The target is centaurin alpha from Endopterygota, possibly a single domain of it: MIGFIAYSDSVPKWPPVTGSGVTSLIRRMIGFIAYSDSVPKWPLVTGSGETRILTEQWIRAKYERLEFCMNERPAYTSGHMEGFLMKRGKEDSRYQLRKFVLSEADDTLRYFVKEKREPKAILRISELNVVYAPAKIGNPNSLQLTFMKDGTTRHIYVYHDDPKEINNWYMAIRCAKLHRLQIAFPSASESDLVDYLTHDFAREGWLLKTGPRTTDSYKRRWFTLDDRKLMYHDDSLDANPKGEIFLGNQLDGYSIRIGAPVGAKDQGFSFTLFTPERTYNLSSHSEKDRDEWMAVIQKVLERPLSPQDSSSEYKKWVEVSARLIRKRGGTNSINIFTGR

The starting minibinder is: MTEAEREKLEALFAKVNKALRPLGKAVRKLERNENKVDERKAKAGGKKSDPKQDKKDDAKFAELLSVEVAGFLEYDKRHEEYIREYQRVRRKYQ

Modelled complex:
């Protein structure tokens, strides 16, 4: 309920289309691409009023809360945190020390290869998820950050030798997200909002999956179910999934069934995920693990899409489209649609 | 919020979700076409482009992009209808 009604006021959107329609929309997409390449930002909207209002409300709530706070609060509630974390490299899979800087006021988590240079990455706190990942990373004081970049999922893996430090980072991210939600939903209690800050993956584990053809063999993939996003990876610590499966509602052509598809290879404890785009032939090492995978997936399929689910898919499509336009790349192709 | 208001908001939002599938299909169709173009160029090994094929590829890109733009416009239309009713209901209970 809260997400359905309240989230609509604060979600950034494509501006309303005016004028020639196609040309105007393409110009807005191109402007979004240019901004996304340099600094991650909300998509531009017609006028700056909504963005300014949200910023003013956020600043006001921060000052008012700090002004009334007379007792000590944990440092992670301050809206600013910086320190060093061991971060897994995207390409070489080695952990290297990186400086991280959290700013609630900017809604950013930045990290740097060289402290006095431009940040290596800028993440929107409001758009990322954070979970503990001790077993997967092999360190008790470890986090996995997950966010969308250019319409695809990205994972960042970090750890620290001090358990208090890693917990402070986890809590700092959640506090910044909470403060943003409290501004957007001033009547909601804190207990109503905490379930929307971050969430654990519903399930992770190894499954076998075939390719799309009936002759394709089973291959081992690491699966991660993150709400409606069923991702699969070649390795459990990959920076990007090999593929992503959106789990829509069962009334929209999504279903799951024990066994392999008719005429397909069948190995182990198989089950089939049907989607409007593709049928997935999956298999688990045990009947119990298969049944648990099917149960968590079925639970998602039974749930109607929320406004947040819809906005996330829409944003994904905006980012994929923007990437394709940018990759087409020459001024020539883009100039055909912009007329400038 | 009354049950009638909830039902109307749910119906409007169902139209938003219904618009989402054709949009995603159009974006994926453009993506698949661009992947085919990339594969063709990779097999050519960096040789000079064929101007006739490049013009054909550009025309196909523009065609598929027009379909996807129509999908974005339809989604925006349904989303705006939902937002207007949501805001009306919200103001009633402020």
């Amino acid at each position: 309920m809260i997400g359905f009604i309240a989230y609509s006021d604060s979600v950034p959107k494509w501006p309303p289309v005016t004028g020639s329609g196609v040309t105007s929309l393409i110009r807005r997409m191109i402007g979004f691409i240019a901004y996304s390449d340099s600094v991650p930002k909300w998509p531009l909207v017609t006028g700056s009023g909504e963005t300014r209002i949200l910023t003013e409300q956020w600043i006001r709530a921060k000052y008012e809360r700090l002004e009334f706070c007379m007792n000590e609060r944990p440092a992670y509630t301050s809206g600013h945190m910086e320190g060093f974390l061991m971060k897994r490299g995207k390409e070489d899979s080695r952990y290297q020390l990186r400086k991280f800087v959290l700013s609630e006021a900017d809604d950013t988590l930045r990290y740097f290869v060289k402290e006095k240079r431009e940040p290596k990455a800028i993440l929107r706190i409001s758009e990322l998820n954070v979970v503990y990942a001790p077993a997967k990373i092999g360190n008790p004081n470890s986090l996995q950050l997950t966010f969308m970049k250019d319409g695809t999922t990205r994972h960042i893996y970090v750890y620290h030798d001090d358990p208090k430090e890693i917990n402070n980072w986890y809590m700092a991210i959640r506090c910044a997200k909470l403060h943003r939600l409290q501004i957007a939903f001033p009547s909601a209690s804190e207990s109503d909002l905490v379930d929307y800050l971050t969430h654990d993956f519903a399930r992770e584990g190894w499954l076998l999956k075939t390719g799309p053809r009936t002759t394709d063999s089973y291959k081992r993939r690491w699966f991660t179910l993150d709400d409606r996003k069923l991702m699969y990876h070649d390795d459990s610590l990959d920076a990007n999934p090999k593929g992503e499966i959106f789990l829509g509602n069962q009334l929209d052509g999504y279903s799951i069934r024990i066994g392999a598809p008719v005429g397909a290879k069948d190995q182990g404890f198989s089950f089939t995920l049907f989607t409007p785009e593709r049928t997935y032939n999956l298999s688990s090492h045990s009947e119990k693990d298969r049944d648990e995978w099917m149960a968590v997936i079925q639970k998602v399929l039974e749930r109607p899409l929320s406004p947040q689910d819809s906005s996330s898919e829409y944003k994904k499509w905006v980012e994929v489209s923007a990437r394709l336009i940018r990759k087409r790349g020459g001024t020539n192709s883009i100039n055909i649609f912009t007329g400038r | 919020m009354t049950e009638a208001e909830r039902e109307k908001l749910e119906a409007l939002f169902a139209k938003v979700n219904k618009a989402l599938r054709p949009l995603g299909k159009a974006v994926r169709k453009l993506e698949r076409n661009e992947n085919k173009v990339d594969e063709r160029k990779a097999k050519a090994g960096g040789k000079k482009s064929d101007p006739k094929q490049d013009k054909k590829d550009d025309a196909k890109f523009a065609e598929l992009l027009s379909v996807e733009v129509a999908g974005f416009l339809e989604y925006d239309k349904r989303h705006e209808e939902y937002i207007r009713e949501y805001q009306r209901v919200r103001r009633k209970y402020q």

All structures and changes in binding described here come from computation, not measurement.

Step 1 gives the binder lysine in place of Arg28, lysine in place of Val69 and tryptophan in place of Tyr75. Arg28 lies against target Trp317 and pairs with Glu277, Val69 has no lasting contact, and Tyr75 touches target Ser310 and Tyr314. Predicted binding is improved, and this variant becomes the baseline. The new residues keep those contacts, though the binder shifts and its Arg21 loses a salt bridge to target Asp252. The larger indole may cover Tyr314 better, but no substitution is tested alone.

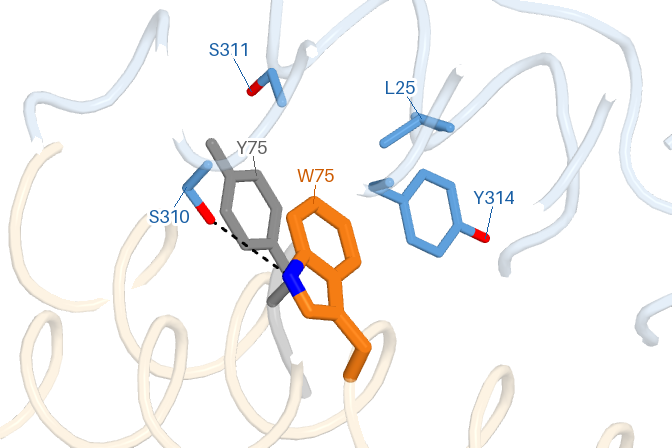
Tryptophan (orange) in place of Tyr75 (gray), with target Ser310, Ser311 and Tyr314 (blue). In every panel, a dashed line is a polar contact in that particular model; the text counts only contacts that most of the models share.

Step 2 puts valine in place of Arg21, which rests on target Pro276, and threonine in place of Asp57, which has a backbone hydrogen bond with target Arg328. Predicted binding is sharply reduced, and the variant cannot be placed reliably on the target. Both new residues are β-branched and could weaken their helices, but neither can be singled out here.

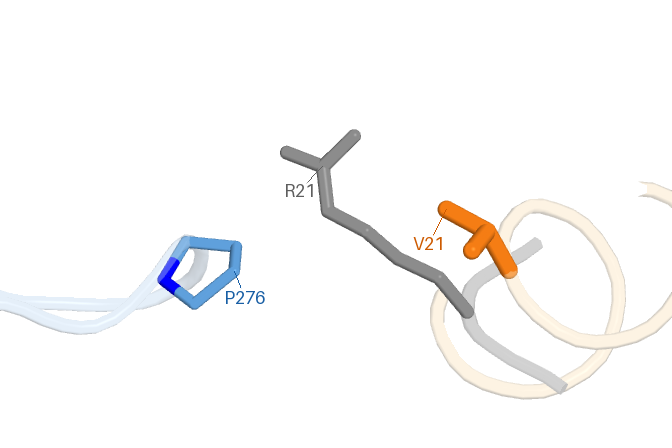
Valine in place of Arg21, overlaid on the baseline beside target Pro276.

Step 3 introduces arginine in place of both Met1 and Val27, and methionine in place of Asp76. Met1 makes no regular contact, Val27 sits against target Trp317 and Val320, and Asp76 hydrogen-bonds to target Tyr314. The variant is predicted to bind far worse. No dependable complex emerges, possibly because a long, charged side chain suits the nonpolar patch around Trp317 poorly.

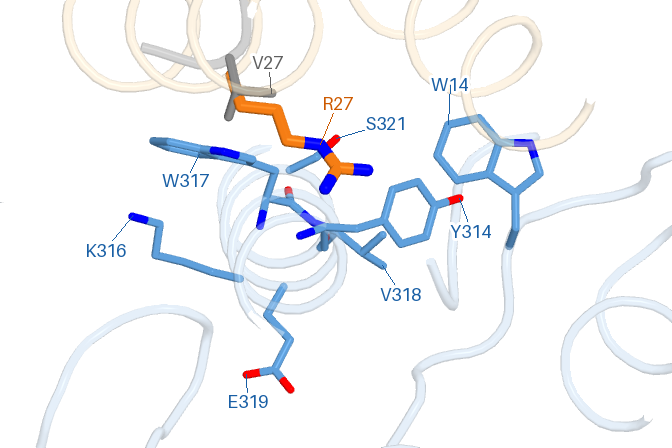
Arginine in place of Val27, overlaid on the baseline near target Trp317.

Step 4 tests arginine in place of Glu34 and tryptophan in place of Phe61. Glu34 touches target Leu324 and pairs with Arg328, while Phe61 lies against target Ile325, Arg328 and Ile334. The combination is computed to be strongly unfavorable. Its placement is uncertain, but charge repulsion and crowding around Arg328 are both plausible causes.

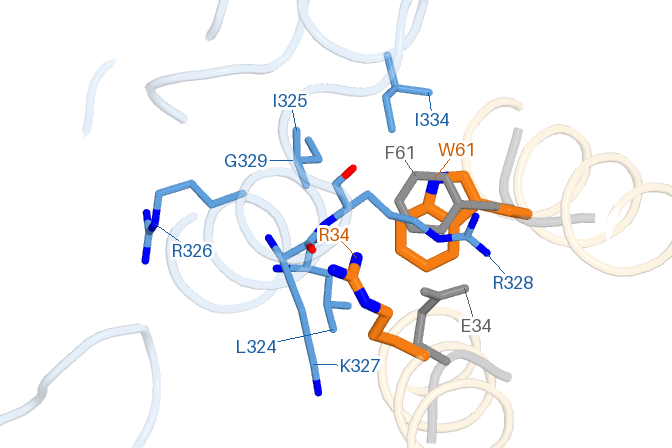
Arginine in place of Glu34 and tryptophan in place of Phe61, overlaid on the baseline near target Leu324, Ile325 and Arg328.

Step 5 combines valine in place of Arg21, beside target Pro276, with glutamate in place of Asp76, which hydrogen-bonds to target Tyr314. The pair is predicted to boost binding and joins the baseline. Val21 stays on Pro276, and a shift brings binder Lys25 there too. The longer Glu76 keeps the hydrogen bond and also leans on Tyr314, which may contribute. Since valine is accepted here, Thr57 becomes the likelier cause in step 2.

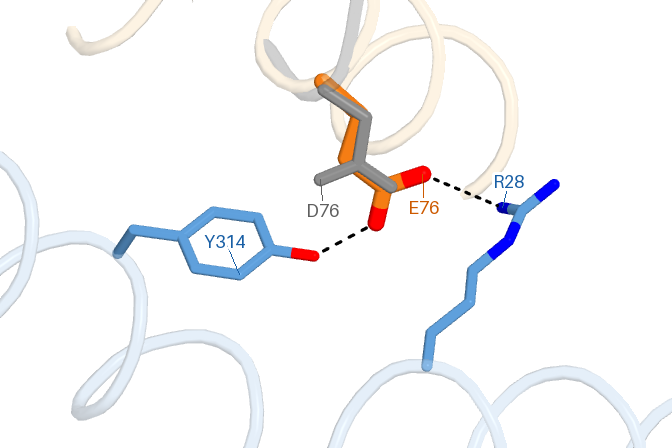
Glutamate in place of Asp76, superimposed in the new complex with target Arg28 and Tyr314.

Step 6 uses methionine in place of Phe72 and aspartate in place of Glu76. Both old residues touch target Tyr314, and Phe72 also spans Trp317, Val318 and Ser321. Predicted binding is essentially unchanged, so the baseline stands. Met72 retains only Tyr314 and Val318, and binder Trp75 loses its hydrogen bond to target Ser310. A new salt bridge from Asp76 to target Arg340 may offset these losses.

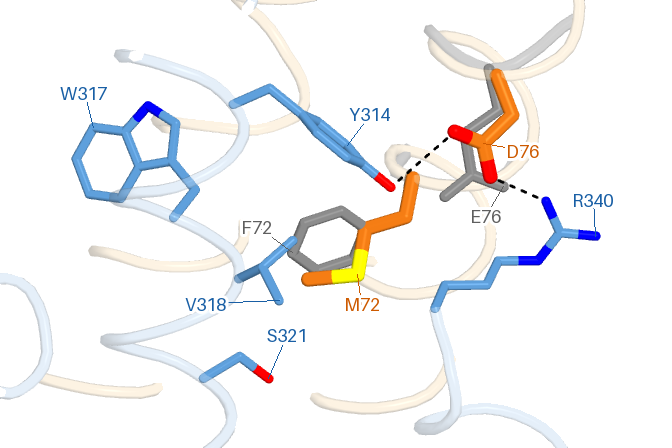
Methionine in place of Phe72 and aspartate in place of Glu76, superimposed in the new complex with target Tyr314, Val318 and Arg340.

Step 7 brings isoleucine in place of Leu20, tyrosine in place of Lys28 and valine in place of Glu68. On the target, Leu20 meets Ser310, Glu313 and Tyr314, Lys28 meets Trp317, and Glu68 hydrogen-bonds to Ser321. Predicted binding is greatly reduced. Ile20 leaves Ser310, Tyr28 trades Trp317 for target Glu277, and Val68, whose side chain cannot hydrogen-bond, only grazes Ser321. Together these losses probably loosen the hold on the target helix.

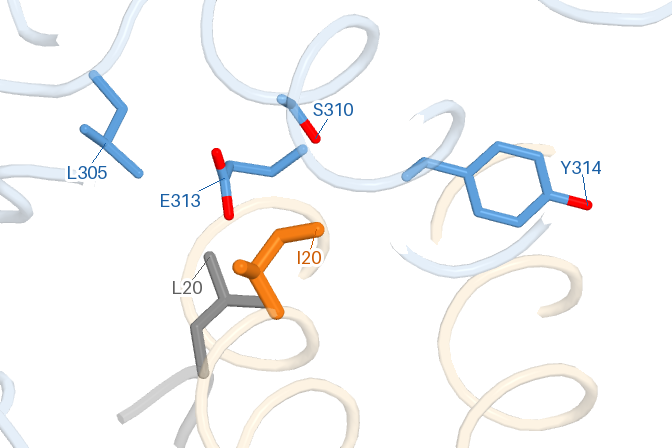
Isoleucine in place of Leu20, with target Ser310, Glu313 and Tyr314.

Step 8 sets isoleucine in place of Lys25, which touches target Pro276 and hydrogen-bonds to its backbone, and aspartate in place of Glu80, which has no regular partner. The variant is predicted to bind better and becomes the baseline. Ile25 lies against target Pro276 and Glu277, while Asp80 remains unengaged. As the binder shifts, its Arg32 pairs with Glu277 and its Leu65 reaches target Phe337. A compact nonpolar residue may fit the proline-containing loop better, though its effect is not isolated.

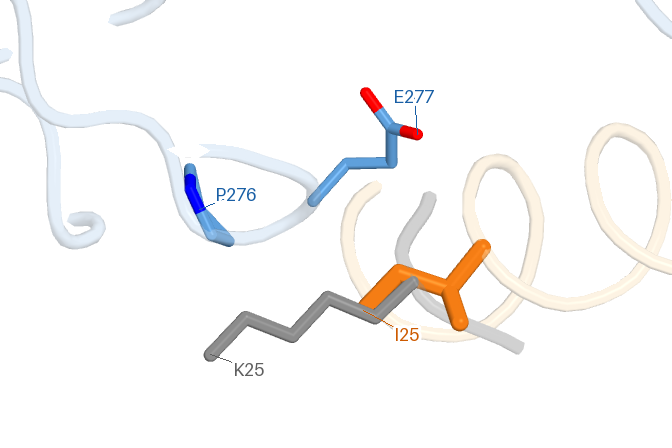
Isoleucine in place of Lys25, with target Pro276 and Glu277.

Step 9 has histidine in place of Leu9, now without a persistent contact, and asparagine in place of Arg32, which pairs with target Glu277. Predicted binding is about the same, and the baseline is kept. Neither new residue engages the target, and binder Lys28 also leaves Glu277, suggesting that the salt bridge adds little.

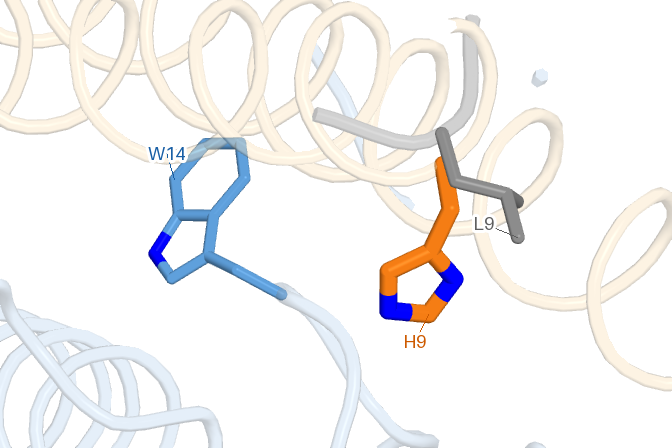
Histidine in place of Leu9, with target Trp14.

Step 10 puts valine in place of Lys69, which has no stable contact, and aspartate in place of Glu76, which touches and hydrogen-bonds to target Tyr314. The pair is predicted to diminish binding greatly, and no reliable complex results. The contacts do not explain this: both residues occur in the starting design, and Asp76 is tolerated in step 6.

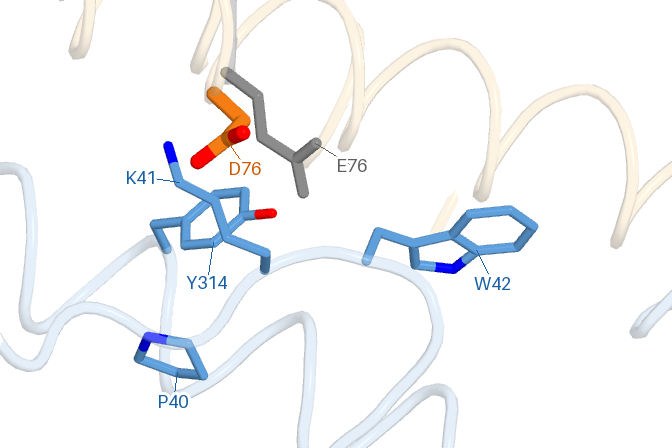
Aspartate in place of Glu76, overlaid on the baseline with target Trp42 and Tyr314.

Step 11 tries glutamine in place of Leu20, valine in place of Ile25 and isoleucine in place of Phe72. Leu20 and Phe72 together cover the target helix from Ser310 to Ser321, and Ile25 touches target Pro276 and Glu277. Predicted binding is reduced. Val25 keeps its partners, but Gln20 hydrogen-bonds to Ser310 while leaving target Glu313 and Tyr314, and Ile72 only brushes Tyr314. Thinner nonpolar cover on this helix is a likely cause.

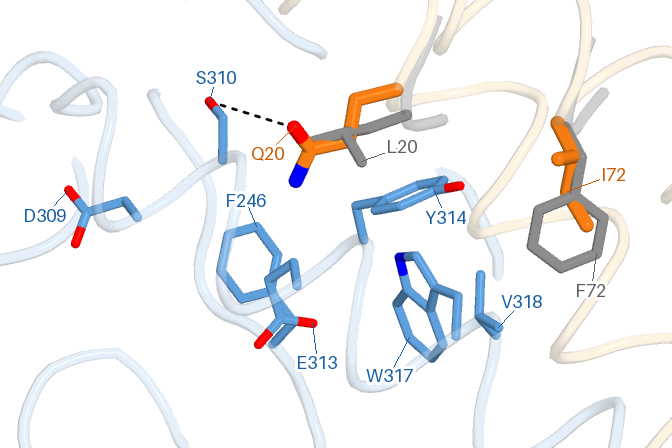
Glutamine in place of Leu20 and isoleucine in place of Phe72, with target Ser310, Tyr314 and Trp317.

Step 12 introduces leucine in place of both Val21, on target Pro276, and Phe61, on target Ile325 and Arg328. The result is computed to be highly unfavorable, with no trustworthy placement. Taken with step 4, this hints that position 61 needs the shape of phenylalanine, although both steps carry a second substitution.

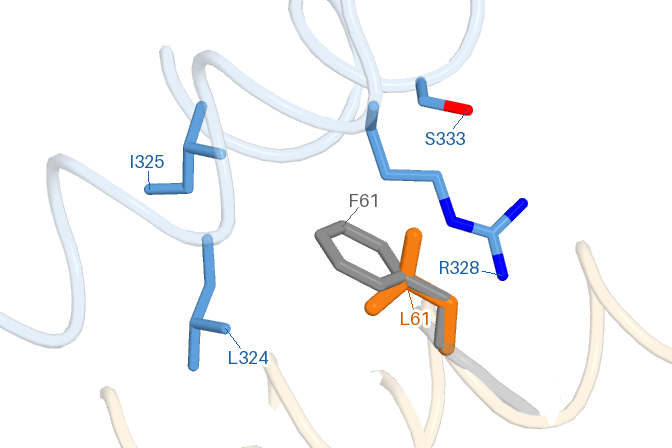
Leucine in place of Phe61, overlaid on the baseline near target Ile325 and Arg328.

Step 13 uses leucine in place of both Arg6, which has no consistent contact, and Val27, on target Trp317 and Val320. The variant is predicted to bind much worse. Leu27 keeps both partners, while Leu6 settles on target Leu25, Arg28, Met29 and Phe32. Binder Phe13, Leu20 and Lys28 lose target Leu305, Tyr314 and Trp317, respectively. Either the new patch or extra bulk at position 27 may displace the binder.

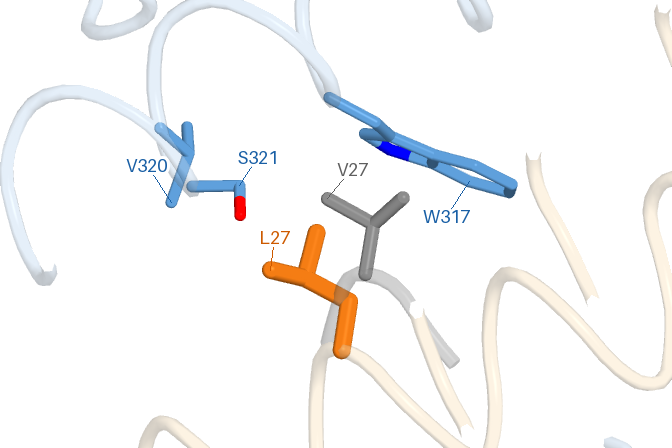
Leucine in place of Val27, with target Trp317, Val320 and Ser321.

Step 14 tests lysine in place of Glu31, which pairs with target Arg323 and touches Leu324, and glutamine in place of Phe72, which spans target Tyr314, Trp317, Val318 and Ser321. Predicted binding is strongly reduced. The binder moves, and neither new residue holds a contact. Repulsion from Arg323 and loss of the aromatic ring probably both contribute.

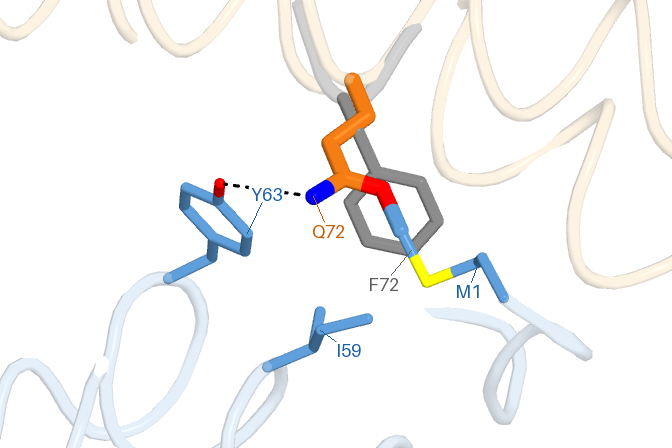
Glutamine in place of Phe72, superimposed in the new complex with target Met1, Ile59 and Tyr63.

The best design is the baseline from step 8, carrying Val21, Ile25, Lys28, Lys69, Trp75, Glu76 and Asp80. It is predicted to bind far better than the start, and its interface is modelled with confidence.

Its sequence is: MTEAEREKLEALFAKVNKALVPLGIAVKKLERNENKVDERKAKAGGKKSDPKQDKKDDAKFAELLSVEKAGFLEWEKRHDEYIREYQRVRRKYQ

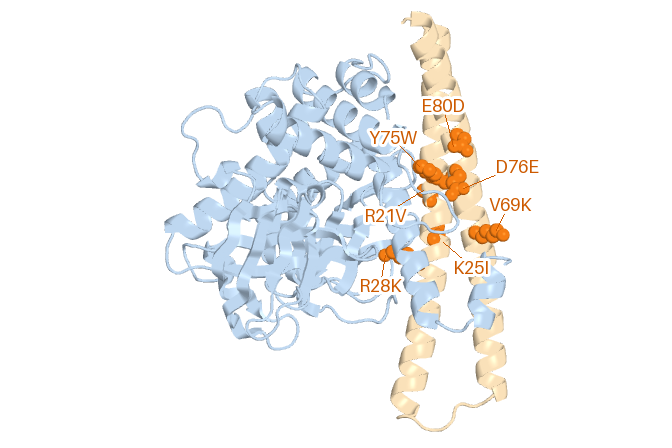
The final complex, with the target pale blue, the binder pale orange and the substituted side chains as orange spheres.

The predictions favor a binder that covers the target helix from Ser310 to Arg328 with closely fitting nonpolar side chains: Leu20, a small Val27, Phe61, Phe72 and Trp75, with methionine apparently tolerable at 72. Compact nonpolar residues at binder positions 21 and 25 suit the target's Pro276 loop. Binder glutamates at 31 and 34 complement target Arg323 and Arg328, while those at 68 and 76 hydrogen-bond to target Ser321 and Tyr314. The predictions disfavor positive charge at binder positions 27, 31 and 34, polar or β-branched residues at 20 and 72, and new peripheral contacts gained at the expense of the central helix. Because every step combines substitutions, these preferences remain inferences.